# Nanobody design against a PTS HPr component family protein

The target is a PTS HPr component family protein from Bacillota.

Target sequence: MKTQIKLQDIDGAKEFVRAAVKCDFDIDVYYNRIALDAKSVLGILSLDPRHPITVDFDGENAGLNEVLEKYAI

Starting nanobody, numbered sequentially along the chain: EVQLVESGGGLVQPGGSLRLSCAASGRPLSLYISAWYRQAPGKGRELVAGISRYGLIYYADSVKGRFTISRDNAKNTLYLQMNSLRPEDTAVYYCAAIEVIGGPTRRNRARLHYYWGQGTLVTVSS

Predicted starting complex, target first:
């Protein structure tokens, strides 16, 4: 599954990482030709929060889906 | 290469305060994610607080409200103000400068590359 989101600020970034770490599958974040681990808080904090990111994963988790819908663009 | 030197560790009673400093040289700290890590005896190194290049600040839940991270770009120095110290805060504290390297694809993901200081010991004991 691929979807685009915009985290907006530190609270959005923290919410996203907290949801991602609860998943038992890998979650990739693509930003400006860089592929990052969604479960790495410092990796996600390295991104400009004003720019959209692409979230890519194979799996299902309700908590992750709620966050993706909340920040969907 | 950025070089990092920590100072300010020591022995303090529970409830006390310490201010850690991390002087950087070679490269400006503003080019990196700046962070404090700590390592208690027999445990892995854990992230305590970080400042992104964009000014976003992160704290581990265990220190939120008690510790304050700051960066003075003019002095090229990172700080950690530690208040209301507890015995479980006892650890060697490390300054880190972190950059993202490589990684345009899933198979060749970007990695965090760390530059570490030598560490400074903080002991909180009755």
């Amino acid at each position: 599954m691929k979807t685009q989101i915009k985290l907006q600020d530190i609270d959005g970034a923290k919410e996203f990482v907290r949801a991602a770490v609860k998943c038992d599958f890998d979650i990739d974040v693509y930003y400006n030709r860089i592929a990052l681990d969604a479960k790495s808080v410092l990796g996600i904090l390295s991104l400009d929060p004003r720019h959209p990111i692409t979230v890519d994963f194979d799996g299902e988790n309700a908590g992750l889906n709620e966050v993706l819908e909340k920040y969907a663009i | 290469e950025v070089q990092l030197v920590e100072s300010g560790g020591g022995l303090v009673q529970p409830g006390g305060s310490l201010r850690l400093s991390c002087a950087a040289s070679g490269r400006p700290l503003s080019l990196y994610i700046s962070a404090w890590y700590r390592q208690a005896p027999g445990k892995g190194r854990e992230l305590v607080a970080g400042i992104s290049r964009y000014g976003l600040i992160y704290y581990a839940d265990s220190v939120k409200g008690r510790f304050t991270i700051s960066r003075d770009n003019a002095k090229n120095t990172l700080y950690l103000q530690m208040n209301s110290l507890r015995p479980e805060d006892t650890a060697v504290y490390y300054c880190a400068a972190i950059e993202v390297i490589g990684g345009p694809t899933r198979r060749n993901r970007a990695r965090l590359h760390y530059y570490w200081g030598q560490g400074t010991l903080v002991t909180v004991s009755s």

All structures and binding effects here are computed, and only experiments could confirm them.

## The CDR loops at the target's helices and strands

What happens when the nanobody receives L56Y in CDR2, with G102Y and P104L in CDR3?

Prediction: Binding is predicted to weaken, so the starting nanobody remains the parent, the best design so far. Its Leu56 rests against target Leu45 and Pro49, while Gly102 and Pro104 only graze the target. Tyrosine may be too bulky at position 56, but the variant has no reliable modelled pose, and any of the replacements could be responsible.

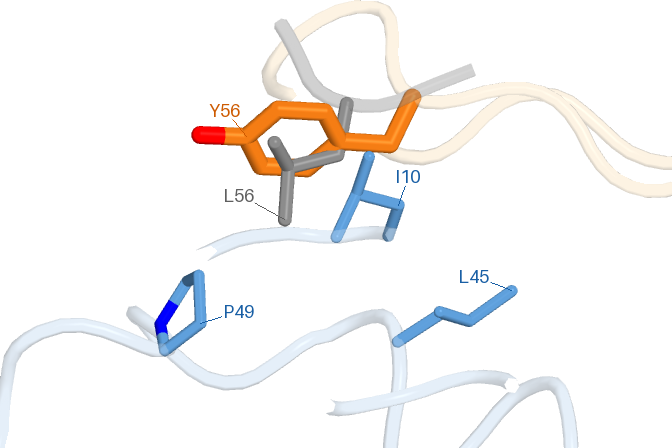
L56Y beside target Ile10, Leu45 and Pro49, with the old side chain gray, the new one orange and target residues blue. Each close-up shows one of several predicted models, with close polar atoms joined by dashes; the text follows the consensus of the predictions, so the two can differ.

What does R106L do on its own in CDR3?

Prediction: Predicted affinity is about the same, and the parent stays. Binder Arg106 forms salt bridges with target Asp28 and Asp56. Leucine instead lies against target Asp28 and Tyr30, with a backbone hydrogen bond to Tyr30. The salt bridges appear dispensable, or else the new contacts make up for them.

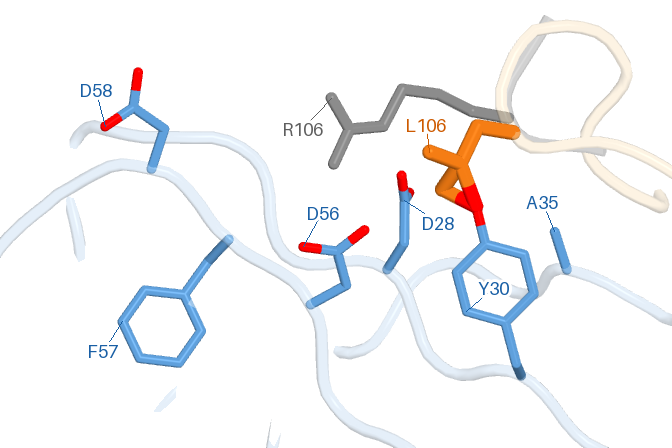
R106L with target Asp28, Tyr30, Ala35 and Asp56.

How does CDR3 respond to V100Y, P104V and A110I?

Prediction: The modelled interaction gets much weaker. In the parent, Val100 and Pro104 make little contact, but Ala110 hydrogen-bonds backbone to backbone with target Ala35 and touches target Leu36. A branched isoleucine could disturb this close pairing, though the variant cannot be placed well enough to tell.

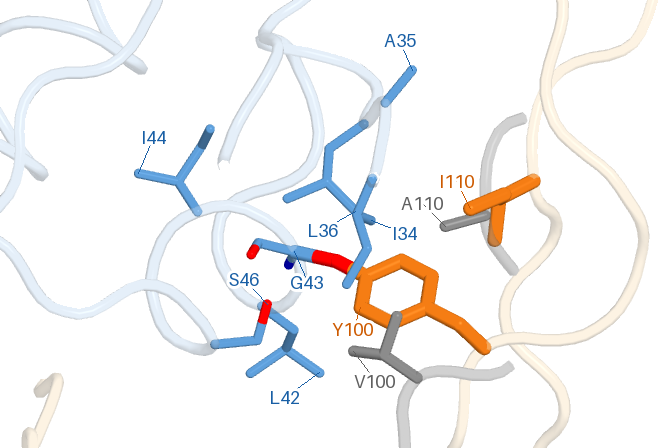
V100Y and A110I with target Ile34, Ala35, Leu36, Leu42 and Ser46.

What follows from I57M and Y58G in CDR2, plus A110V?

Prediction: This set is predicted to destabilize the complex greatly. Binder Ile57 only brushes target Ile10, whereas Tyr58 covers Val41 and Leu45 on a target helix. Glycine removes that side chain, and valine puts a branch next to the target strand. Either might be costly, but no dependable pose emerges to settle it.

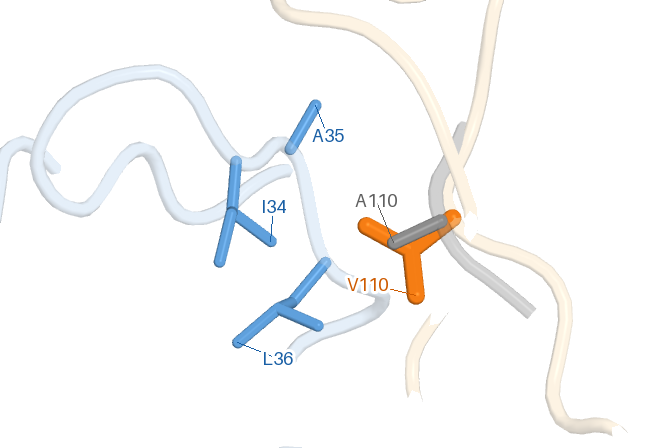
A110V beside target Ile34, Ala35 and Leu36.

What is the effect of I33L in CDR1?

Prediction: Predicted binding is essentially unchanged, and the replacement is not kept. Binder Ile33 contacts target Leu42 and Ser46, while leucine meets only Leu42. In this parent, the two hydrophobic shapes seem to serve about equally.

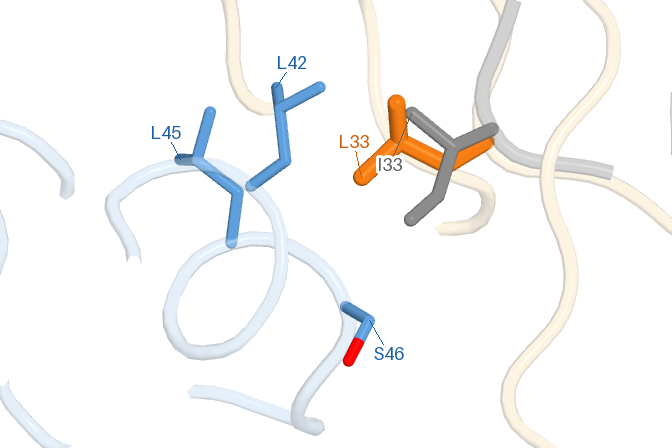
I33L with target Leu42, Leu45 and Ser46.

How do Y54H in CDR2 and V100N in CDR3 fare together?

Prediction: Predicted affinity decreases. The parent's Tyr54 lies on Leu47 and Asp48 in a target loop, and its Val100 skims target Ile34, Leu36 and Ser46. Both replacements reduce nonpolar surface, a possible cause, although the variant's position on the target is uncertain.

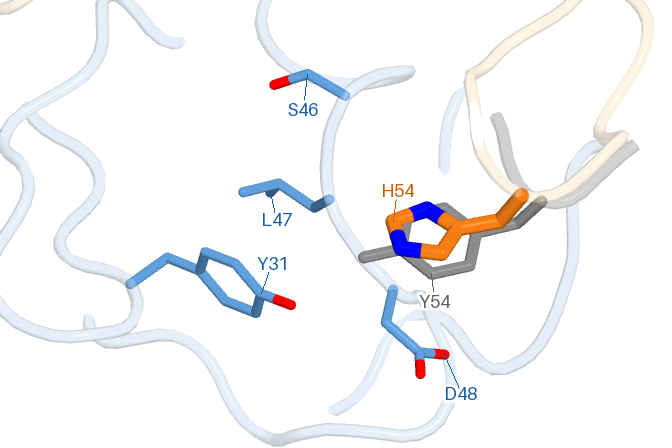
Y54H near target Tyr31, Ser46, Leu47 and Asp48.

What comes of pairing Y58L with V100L?

Prediction: The pair is predicted to strengthen binding, and this design becomes the parent. Binder Leu58 keeps the contact with target Val41 and exchanges Leu45 for Lys14. Binder Leu100 settles against target Leu36, which the shorter valine hardly reached. Improved hydrophobic fit may outweigh the loss of contact between the binder's framework (Tyr37 and Leu47) and target Leu42, but neither replacement can be credited alone.

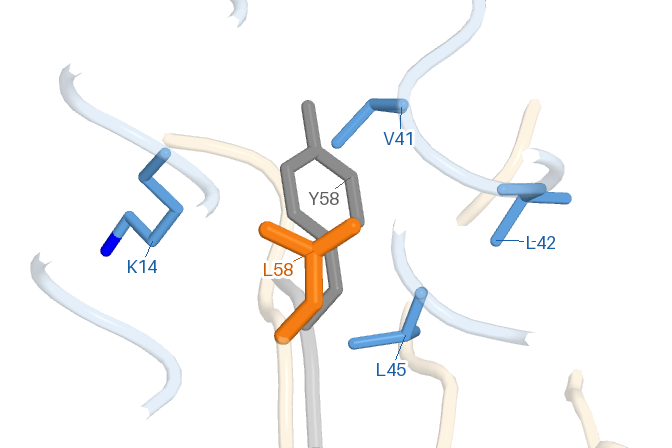
Y58L with target Lys14, Val41, Leu42 and Leu45.

What do A110G and L112Y do in CDR3?

Prediction: Predicted binding is weaker than the new parent's. Binder Gly110 preserves the backbone bond to target Ala35. Like the leucine before it, Tyr112 touches target Leu42, and it adds hydrogen bonds to the backbone of Leu42 and Gly43, while contacts shift around CDR2. These contacts do not readily explain the decline, though glycine's flexibility could contribute.

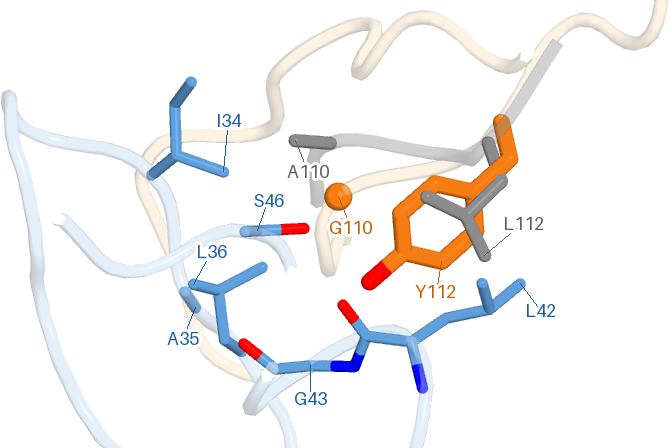
L112Y and A110G with target Ala35, Leu36, Leu42 and Gly43, the old binder superimposed on the new pose.

What about R53T in CDR2 with P104Q in CDR3?

Prediction: These replacements are predicted to destabilize the complex. Binder Arg53 hydrogen-bonds to the backbone of target Ser46, which the short threonine scarcely reaches. Target Leu45 also loses binder Ser52 and Leu56, while gaining Leu58. Position 104 stays peripheral, so the CDR2 change seems the likelier cause.

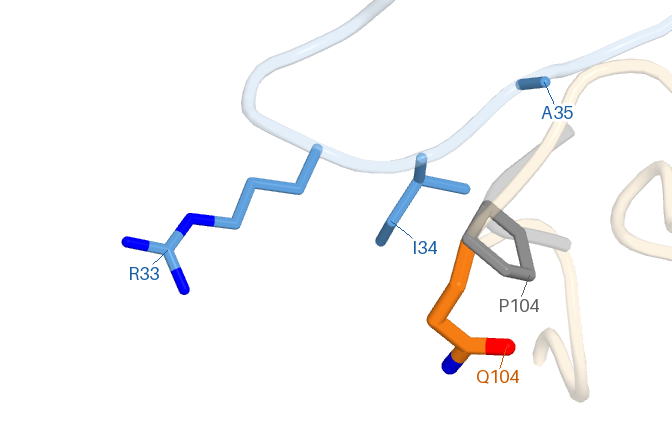
P104Q beside target Arg33, Ile34 and Ala35.

How does the parent respond to I33A, G103A and R106W?

Prediction: Predicted affinity decreases sharply. In the parent, Ile33 touches target Ser46, Gly103 bonds to the backbone of target Ala35, and Arg106 pairs with target Asp28. Alanine shortens the first side chain and may restrict the backbone at 103, while tryptophan trades charge for bulk. Without a trustworthy pose, these remain possibilities.

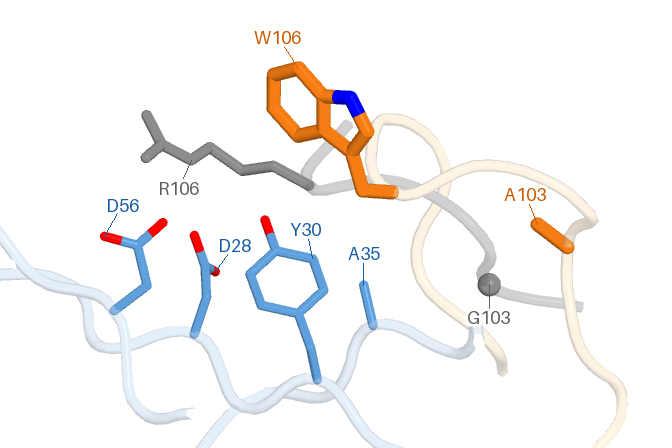
R106W and G103A with target Asp28, Tyr30, Ala35 and Asp56, the variant superimposed on the earlier design's pose.

What does I33L do in the parent carrying Leu58 and Leu100?

Prediction: The modelled interaction gets much stronger, and I33L is carried forward. Where binder Ile33 touched target Ser46, leucine engages Leu42 and Leu45, a nonpolar pair that suits its side chain. Target Leu45 also gains binder Leu58 and loses Ser52. The same replacement was neutral earlier, when it did not reach Leu45, so its value appears to depend on the surrounding binder residues.

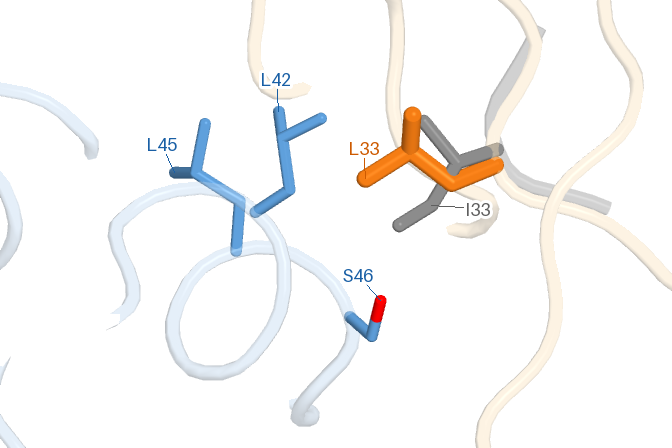
I33L beside target Leu42, Leu45 and Ser46.

## CDR3 and the target's acidic strand edge

What is the result of I101V, P104Q and R109W?

Prediction: Together they are predicted to stabilize the complex, and all three enter the parent. Binder Arg109 formed salt bridges with target Asp28 and Asp37. Tryptophan gives these up but still lies along target Ala35, Leu36 and Asp37, extends to Asp26 and hydrogen-bonds to Asp28. Position 101 makes no lasting contact and 104 very little, so the broad indole ring is the probable contributor, though it is not tested alone.

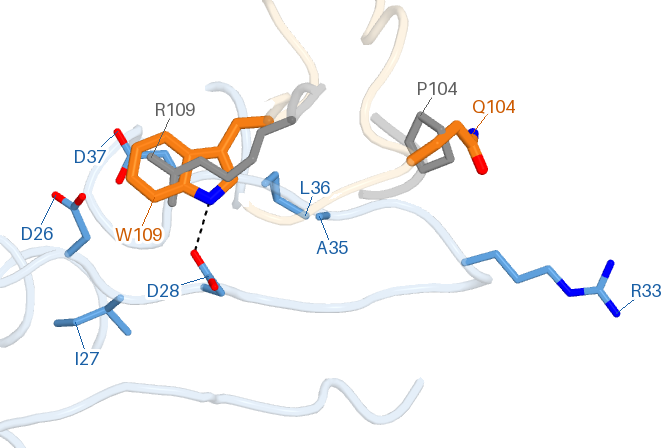
R109W and P104Q with target Asp26, Asp28, Arg33, Ala35, Leu36 and Asp37.

What happens with S34N in CDR1, L58Y and W109R?

Prediction: Predicted binding is far weaker. Binder Arg109 regains its salt bridges but lacks tryptophan's contacts with target Asp26 and Ala35. Binder Tyr58 holds target Val41 and Leu45 but loses Lys14, and position 34 stays clear of the target. Charge pairing apparently fails to offset the combined changes.

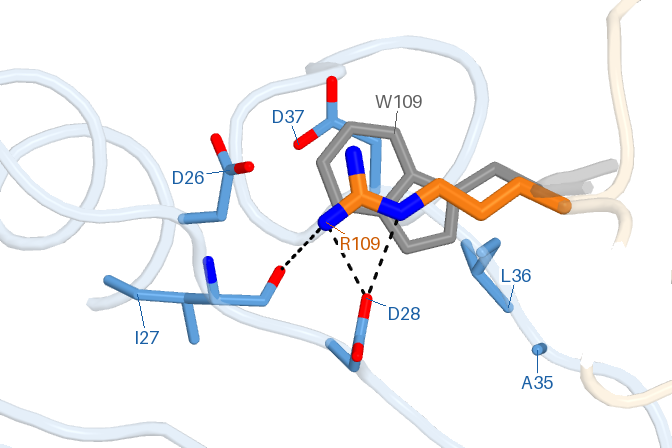
W109R with target Asp26, Ile27, Asp28, Ala35, Leu36 and Asp37.

How do R106Y, W109G and A110G affect the complex?

Prediction: They are predicted to destabilize it severely. Neither residue at binder position 106 holds a contact here. Both glycines make backbone bonds to target Ala35, but the tryptophan ring is gone, as is the bond from binder Gly103 to Ala35. Lost surface and a floppier loop probably outweigh gains such as a salt bridge from binder Arg107 to target Asp28.

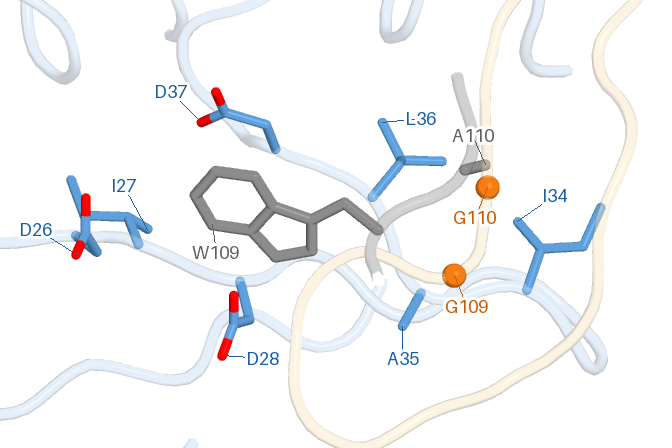
W109G and A110G with target Asp26, Asp28, Ile34, Ala35, Leu36 and Asp37.

## The helix patch and the strand edge together

What do L33V and L112I do opposite the target helix?

Prediction: Predicted affinity decreases steeply. Binder Val33 keeps target Leu45 and Ser46 but loses Leu42, all of which Leu33 touches in this parent. Binder Ile112 still meets Leu42, while Leu58 slips off Leu45. Both new side chains branch close to the backbone and may fit the helix less well despite being hydrophobic.

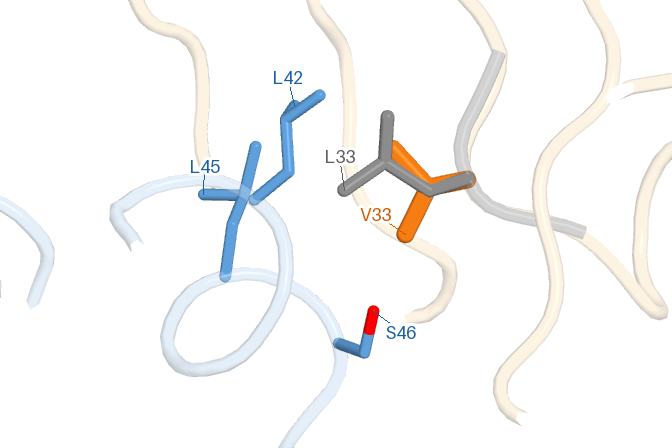
L33V with target Leu42, Leu45 and Ser46.

How does a design with L33I, R106Y and W109R fare?

Prediction: Its modelled interaction is much weaker. Binder Ile33 misses target Leu45, and Arg109 again forms salt bridges while giving up target Asp26 and Ala35. Position 106 remains out of contact, and binder Leu56 loses target Asp9. The result is consistent with poorer coverage of both the helix and the strand edge.

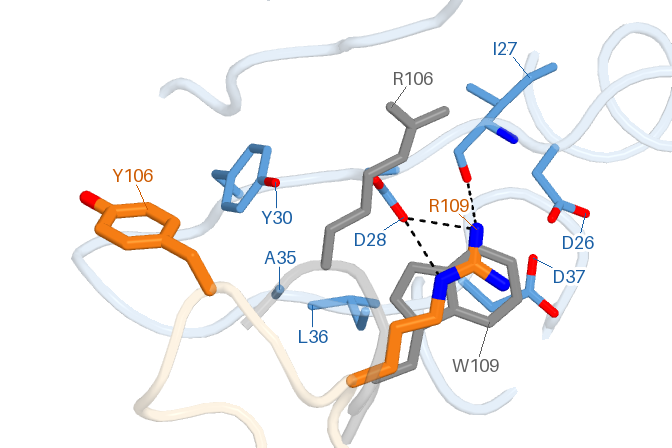
W109R and R106Y with target Asp26, Asp28, Tyr30, Ala35 and Asp37.

What follows from L56V and W109M?

Prediction: The pair is predicted to weaken binding greatly. Binder Leu56 spans target Asp9, Ile10, Leu45 and Pro49, but valine reaches only Ile10. Binder Met109 touches target Asp28, Ala35 and Leu36, without tryptophan's hydrogen bond or its contacts with Asp26 and Asp37. Both replacements are nonpolar, which suggests that size and shape matter as well.

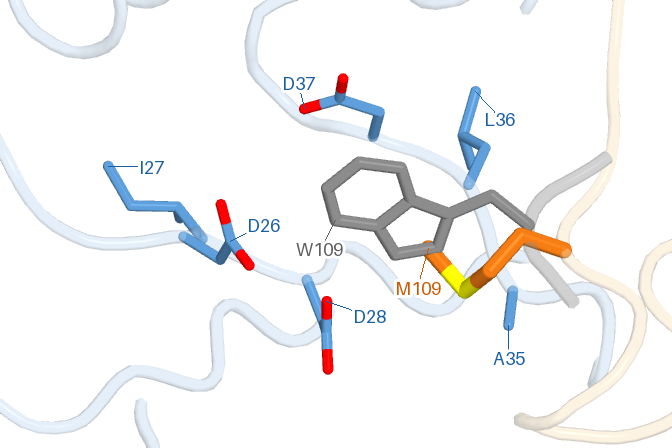
W109M with target Asp26, Asp28, Ala35, Leu36 and Asp37.

What if L33V is combined with A110G?

Prediction: A large decrease in predicted affinity follows. Binder Val33 retains only target Ser46, losing both helix leucines, and Gly110 no longer makes the backbone bond to target Ala35. Glycine kept that bond in other designs, so its loss may reflect a shift caused by the pair.

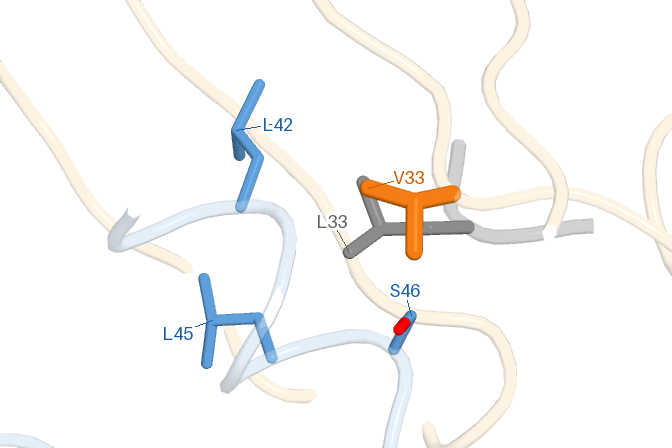
L33V beside target Leu42, Leu45 and Ser46.

What is the effect of L100V, W109R and A110G in CDR3?

Prediction: The modelled interaction gets far weaker, and the parent stays. Binder position 100 moves its contact from target Ser46 to Leu36, and Gly110 keeps the bond to target Ala35. Arg109 restores its salt bridges but leaves target Asp26 and Ala35. Every design that removes Trp109 does much worse, which points to that ring, although each has other replacements too.

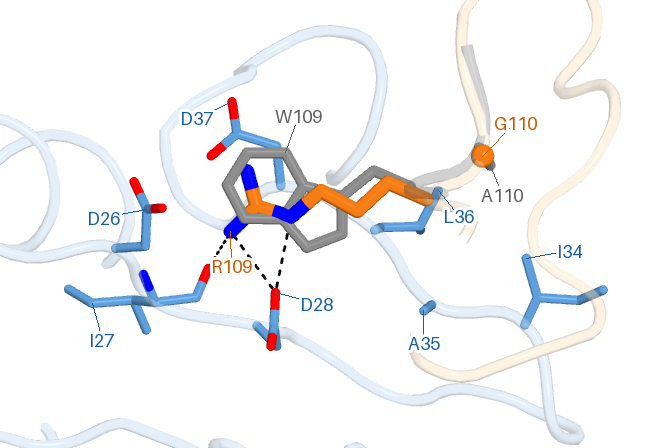
W109R and A110G with target Asp26, Asp28, Ala35, Leu36 and Asp37.

## The whole interface

The best design carries I33L, Y58L, V100L, I101V, P104Q and R109W. Its predicted binding is much stronger than the starting nanobody's, and its interface is modelled with confidence.

Final sequence: EVQLVESGGGLVQPGGSLRLSCAASGRPLSLYLSAWYRQAPGKGRELVAGISRYGLILYADSVKGRFTISRDNAKNTLYLQMNSLRPEDTAVYYCAAIELVGGQTRRNWARLHYYWGQGTLVTVSS

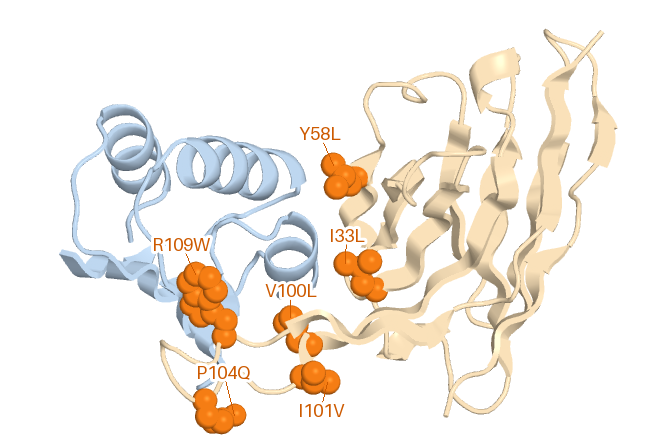
The final complex, with the target pale blue, the binder pale orange and side chains that differ from the start as orange spheres.

The predictions favor hydrophobic cover for Val41, Leu42 and Leu45 on the target helix, supplied by binder leucines at 33, 56, 58 and 112. Leu33 has the clearest support, but its advantage appears only once Leu58 and Leu100 are present. Binder Tyr54 extends the cover onto the adjoining target loop, and Leu100 meets target Ser46.

At the strand edge, the predictions favor a broad aromatic side chain that can donate a hydrogen bond, tryptophan, at binder position 109, despite the nearby target aspartates. Small residues, Gly103 and Ala110, pair with the backbone of target Ala35. Binder positions 101, 104 and 106 contribute little direct contact.

The changes to avoid, inferred mostly from combined replacements, are shortening the leucines or branching them near the backbone, putting tyrosine in their place, removing Trp109, and making Ala110 either larger or smaller. Added salt bridges and hydrogen bonds do not by themselves ensure stronger predicted binding to this target.